Nanobody substitutions against a GNAT family acetyltransferase

The target was an N-acetylglutamate synthase-like GNAT family acetyltransferase from Oikeobacillus pervagus, possibly one domain of the full protein. The site was a largely helical patch with a hydrophobic center and polar edges.

Target sequence: MLKTIRKASEKDVDRIMKFLQEAKVSTADVDSQLHPFLLLESDNGEVLATLGIHMQEGKGLLRSLVISPCVEQYEVVALFREAFKFAVEERLEKIYLYTKLNSAVDFFHLLGFQKVDVDDSPSFVKSYKQFSEAILMEKSFSV

Starting nanobody: QVQLQESGGGLVQAGGSLRLSCAASGNDFSDDAFGWYRQAPGKEREFVAAILDDGDTNYADSVKGRFTISRDNAKNTVYLQMNSLKPEDTAVYYCASALLLYWGQGTQVTVSS

Here is the predicted structure of the unmutated complex.
Amino acid sequence: MLKTIRKASEKDVDRIMKFLQEAKVSTADVDSQLHPFLLLESDNGEVLATLGIHMQEGKGLLRSLVISPCVEQYEVVALFREAFKFAVEERLEKIYLYTKLNSAVDFFHLLGFQKVDVDDSPSFVKSYKQFSEAILMEKSFSV
Amino acid sequence: QVQLQESGGGLVQAGGSLRLSCAASGNDFSDDAFGWYRQAPGKEREFVAAILDDGDTNYADSVKGRFTISRDNAKNTVYLQMNSLKPEDTAVYYCASALLLYWGQGTQVTVSS
Repeated sequence: MLKTIRKASEKDVDRIMKFLQEAKVSTADVDSQLHPFLLLESDNGEVLATLGIHMQEGKGLLRSLVISPCVEQYEVVALFREAFKFAVEERLEKIYLYTKLNSAVDFFHLLGFQKVDVDDSPSFVKSYKQFSEAILMEKSFSV
Repeated sequence: QVQLQESGGGLVQAGGSLRLSCAASGNDFSDDAFGWYRQAPGKEREFVAAILDDGDTNYADSVKGRFTISRDNAKNTVYLQMNSLKPEDTAVYYCASALLLYWGQGTQVTVSS
């Protein structure tokens, strides 16, 4: 199966919403004009993974990461690499993410993230914390 | 099938230096990101350092300025240069690959006071 990663456009909104709904993830953030999305899709047009990027004040927050079971680890890494390219293109100083799993923390360390105190993060990032156990991680870029 | 093999551990006095190596086989090394983790007896595994495919590096605060991660794509090898070693650095050191999310068997570093 050949898979590709690309930025979503307005024509992808319905496909993204359906994919998030099937994964029982909020669709409130689906708006390619305000919050970009990256898609991993198959050669037959099936959405296999999504990653949303909320931007404010030179910072980004990665959200709505949904990955189908058929996605391989190297494809997950590629999805994040595209997100980093996008962040650099948008001149973001830092990007953030929340995770609940210690094994995911190890993975994100390999991608250049570090744990940070939620209290030291931007207010828009703090407003997205949904669980008390959530671990906030931060990656910085040279601008 | 990729394997990670750590080497270079040993016994060293505090203030000394060691260089760890991680040989990777089977994968496209240049497209991968690698890291070092460590685990002391009775403690959880902790992050030490990472080096991405573009050469960017990430260090735990406890090792910044003392440890340097590097990679040699021609030899498919990742290195961890450890300087100014402290007894608190005593642990088993593991190499990991982002593409595999898998650790090698580890190499023991023991720093005597």

The site included target residues Y74, V77, F84, F107, L110 and L111, bordered by Q73, R81, D106, H109, G112, Q114 and K139. Numbering runs sequentially along each chain, without an antibody scheme. All structures and outcomes were computer predictions, and none was measured in a lab.

The first design made S97G in CDR3, where the serine only grazed target L110. Carrying S97G, the binder was predicted to be weaker than the starting nanobody, which was retained. Glycine grazed L110 too, so contacts did not explain the loss; the loop may have become too flexible.

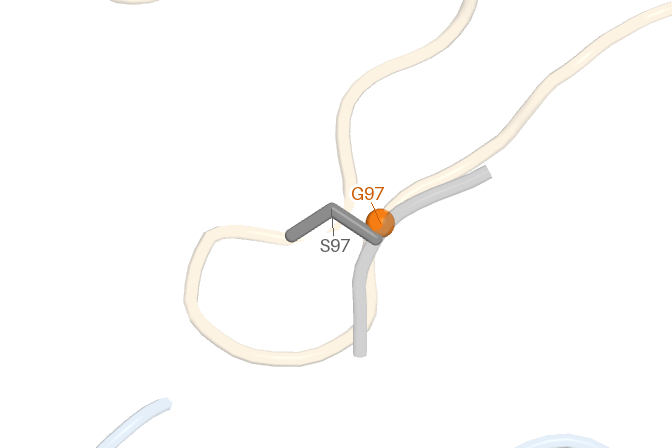
S97G, with no target residue near enough to draw; close-ups show the old side chain in gray, the new in orange and target residues in blue. Throughout, dashed lines are the polar contacts of just the one model drawn; some don't hold up in repeat predictions, and the text doesn't count them.

D31P changed a CDR1 residue whose backbone hydrogen-bonded to target R81. The model called it neutral for binding, and it was not kept. Proline preserved the bond, and binder D53 gained packing against R81. A backbone contact can plausibly survive a very different side chain.

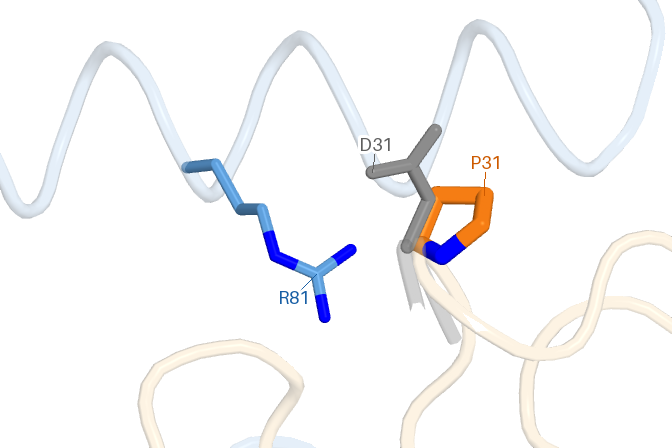
D31P beside target R81.

G35S replaced a CDR1 glycine that lightly brushed target L110. In the starting design, it seemed strongly unfavorable to predicted binding and was dropped. The model could not place the nanobody with confidence, hinting that even a small side chain might not fit here.

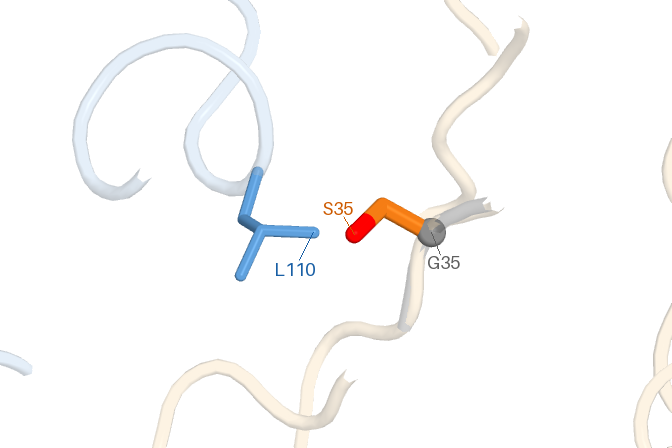
G35S near target L110, laid onto the earlier design's pose.

The next design paired F34W in CDR1 with A98K in CDR3. F34 had hardly met target L110, while A98 lay against it and made a backbone hydrogen bond to target Q73. The predicted call was much worse, and neither was kept. No reliable binding arrangement emerged. Extra bulk or a charge beside the hydrophobic patch could have been responsible, but the two were not separated.

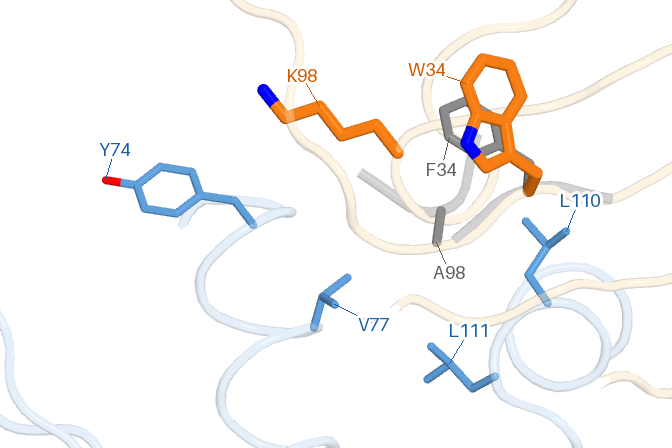
F34W and A98K laid onto the earlier pose, with target Y74, V77, L110 and L111.

A33F changed a CDR1 alanine that only just reached target R81 and L110. With it, the binder was expected to be far stronger, and this became the best design so far. The ring packed against target V77, F84, L110 and L111, and binder L52 gained contact with target G112. Phenylalanine probably filled a hydrophobic space that alanine had left open.

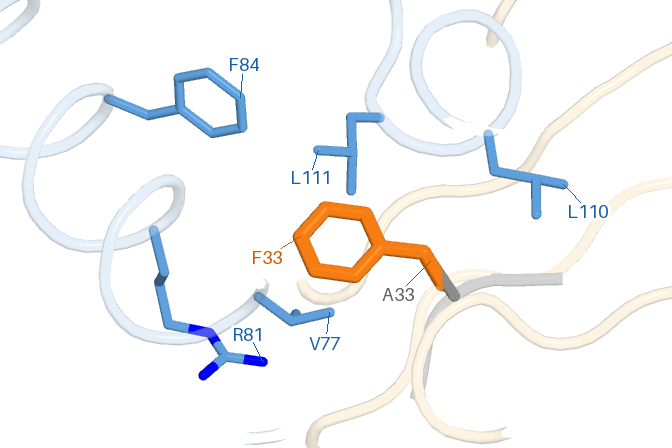
A33F among target V77, R81, F84, L110 and L111.

A98V altered the CDR3 alanine that rested on target L110 and bonded through its backbone to Q73. The model marked it a loser for binding, so alanine stayed. Valine kept both contacts and added target V77 and F107, but binder F33 and A96 lost L110, and L52 lost G112. The branched side chain may have pushed its neighbors off the surface.

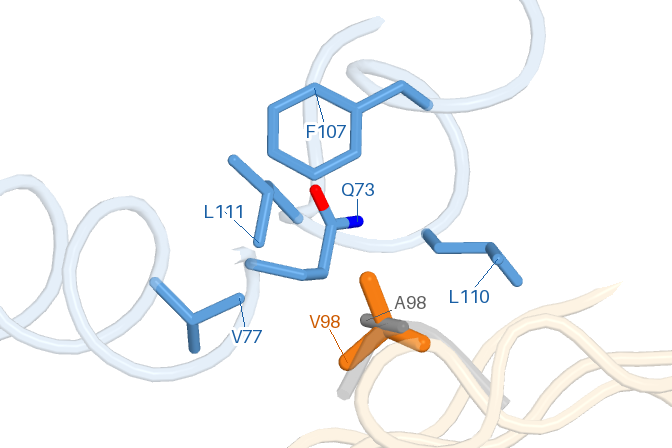
A98V with target Q73, V77, F107, L110 and L111.

G35H returned to the glycine at the fringe of target L110. Placed in the best design so far, it appeared highly unfavorable to predicted binding and was discarded. As with serine, the model found no dependable pose. Position 35 probably lacked room for a side chain, or needed glycine's backbone freedom.

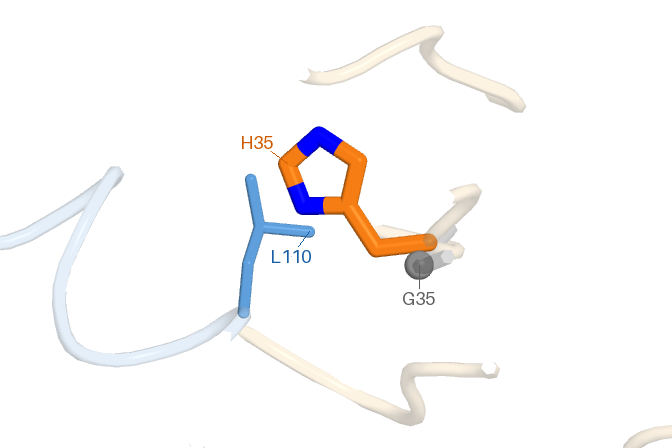
G35H near target L110.

L52Y in CDR2 came together with L101Y in CDR3. L52 had lain against target L111 and G112, and L101 against Q73 and F107. The computed verdict was far worse, and both leucines stayed. The tyrosines kept those contacts and hydrogen-bonded to the target backbone, Y52 at G112 and Y101 at F107. Y101 also reached L110, and binder R45 formed a salt bridge with target D106. However, binder F33 lost V77 and L110, and N58 lost its bond to the target H109 backbone. The larger rings may together have unseated F33.

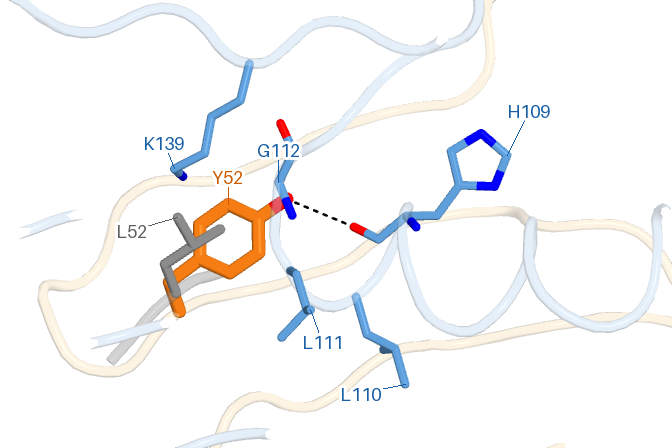
L52Y with target H109, L110, L111, G112 and K139.

F33W enlarged the ring that sat against target V77, F84, L110 and L111. The binder carrying it was predicted to be much weaker, so phenylalanine remained. Tryptophan gained R81 but lost L110, while binder L52 left G112 and A96 left L110. The double ring was probably too broad for the space.

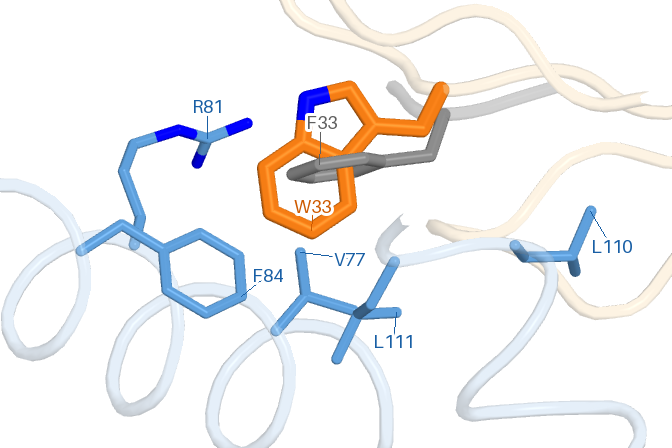
F33W among target V77, R81, F84, L110 and L111.

L100T replaced a CDR3 leucine with no lasting target contact. The model called it a winner for binding, and it joined A33F in the best design so far. Threonine only skimmed target Q73, while binder R45 gained a salt bridge to D106 and A96 lost L110. Any benefit was probably indirect, perhaps through how the loop settled.

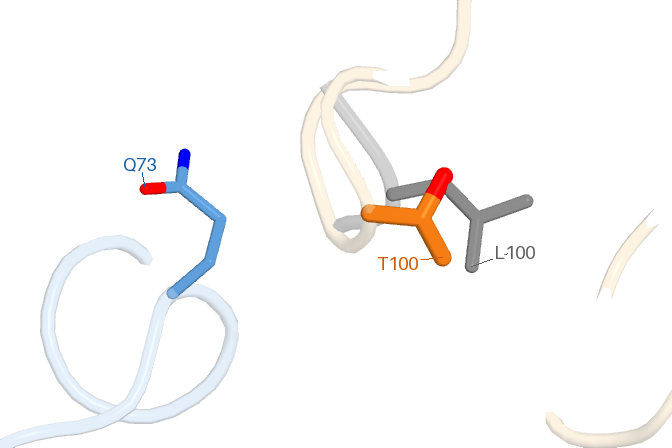
L100T near target Q73.

L52Y was then tried alone, replacing the leucine against target L111 and G112. It seemed strongly unfavorable to predicted binding and was not kept. Tyrosine held both contacts and added a hydrogen bond to target K139, so the contacts left the loss unexplained. A rigid ring may have fitted this edge poorly, and could have accounted for the earlier double substitution's result.

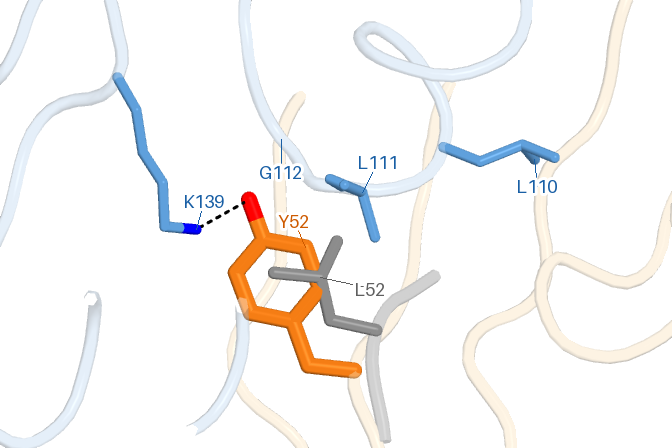
L52Y with target L110, L111, G112 and K139.

The next design combined D31E and L52E. D31 had bonded through its backbone to target R81, and L52 had covered L111 and G112. The predicted call was no difference, and neither was carried forward. E31 kept the backbone bond, E52 traded its packing for a salt bridge with target K139, and binder A96 regained L110. Binder N58 lost G112 and its bonds to the target backbone at H109 and F113. Gains and losses may have cancelled.

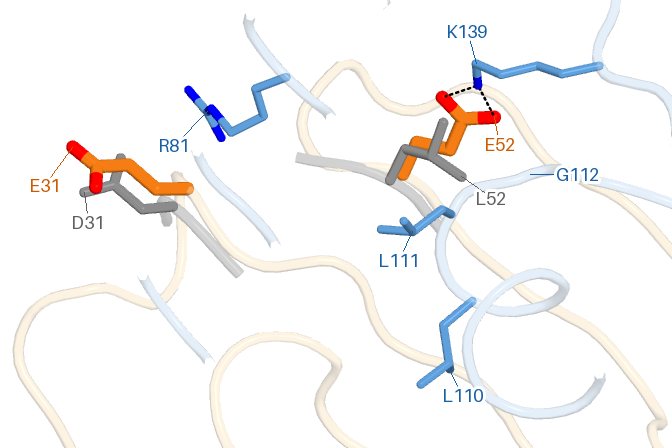
D31E and L52E with target R81, L110, L111, G112 and K139.

Y59T changed a CDR2 residue whose backbone hydrogen-bonded to target Q114. Carrying Y59T, the binder was expected to bind about as well as the best design so far, and tyrosine stayed. Threonine made the same bond, suggesting that the ring contributed little.

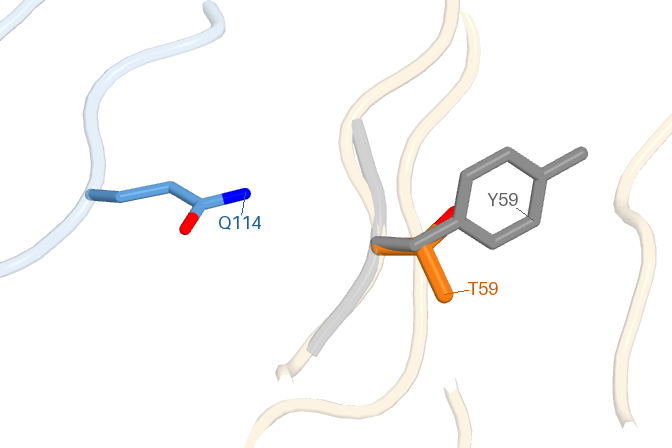
Y59T beside target Q114.

T100Y replaced the threonine that skimmed target Q73. The model rated it neutral for binding, so threonine was retained. Tyrosine also just brushed Q73, while binder A96 regained L110 and L52 lost G112. Size apparently mattered little here; both residues carry a hydroxyl that the original leucine lacked.

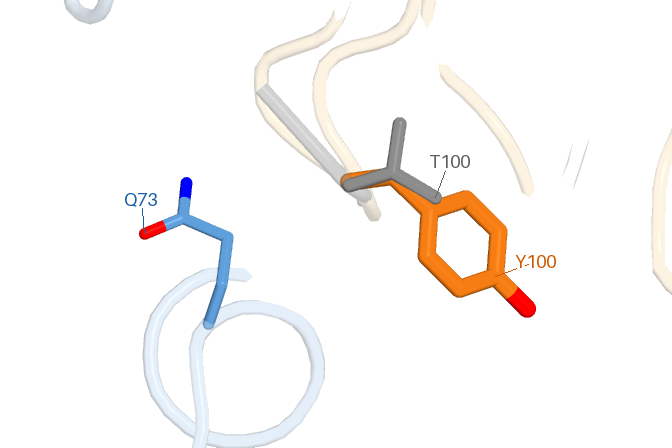
T100Y near target Q73.

L52Q was paired with L99Q in CDR3. L52 had rested on target L111 and G112, and L99 on Y74 and V77. The pair seemed favorable to predicted binding, and both entered the best design so far. The glutamines preserved that packing, and Q52 added a hydrogen bond to target K139. Binder D31 exchanged its backbone bond to R81 for packing and a salt bridge, F33 also reached R81, and N58 lost its bonds to the H109 and F113 backbone. Flexible, polar side chains may suit these edges, though neither substitution could be credited alone.

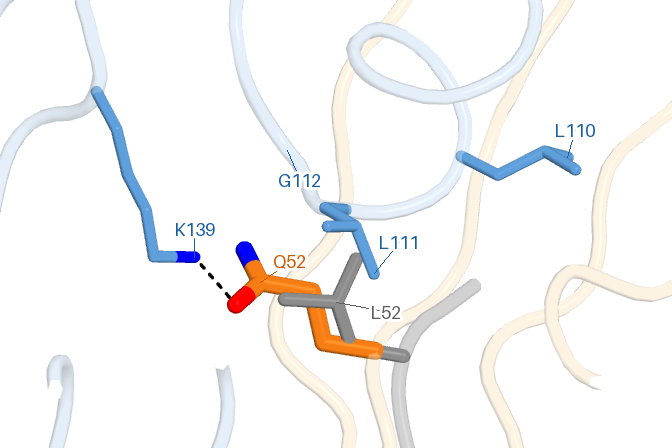
L52Q with target L110, L111, G112 and K139.

F33Y added a hydroxyl to the ring lying against target V77, R81, F84, L110 and L111. The computed call was no difference, and phenylalanine stayed. Tyrosine touched the same residues, suggesting that the single ring mattered and the hydroxyl was simply tolerated.

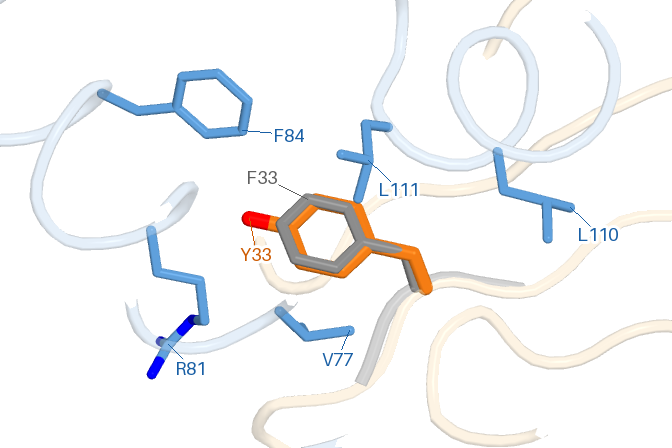
F33Y among target V77, R81, F84, L110 and L111.

The best design overall carried A33F, L52Q, L99Q and L100T. It was predicted to bind far better than the starting nanobody, with a confidently modelled interface.

Final nanobody: QVQLQESGGGLVQAGGSLRLSCAASGNDFSDDFFGWYRQAPGKEREFVAAIQDDGDTNYADSVKGRFTISRDNAKNTVYLQMNSLKPEDTAVYYCASAQTLYWGQGTQVTVSS

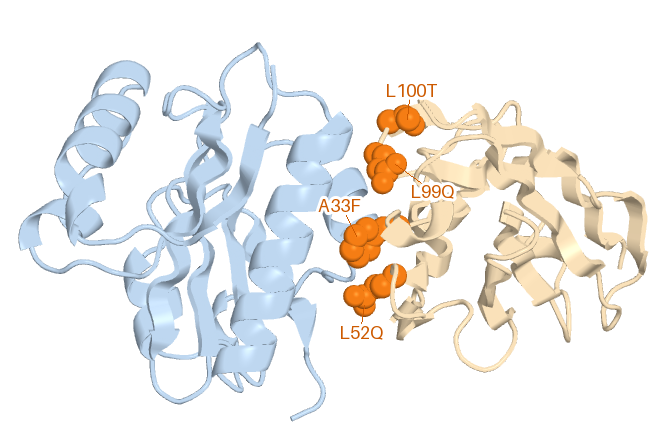
The final complex, with the target in pale blue, the binder in pale orange and side chains that differ from the start as orange spheres.

Overall, the predictions favored a single aromatic ring, phenylalanine or tyrosine, at binder position 33, against target V77, R81, F84, L110 and L111. Small A50, A96 and A98 lay on target L110, while framework Y37 met D106 and L110, and F47 met H109. Acidic D31 and D53 paired with target R81. Of these supporting positions, only 31 and 98 were varied.

At the edges, the predictions favored glutamines at binder 52 and 99 as a pair, the first reaching target K139 and the second lying on Y74 and V77, with threonine or tyrosine at 100. Positions 31 and 59 tolerated the changes tried. The model disfavored replacing binder G35, and disfavored tryptophan at 33, tyrosine at 52, glycine at 97, valine at 98 and the F34W and A98K pair. Added contacts were a poor guide, especially when they came at the cost of packing on target L110.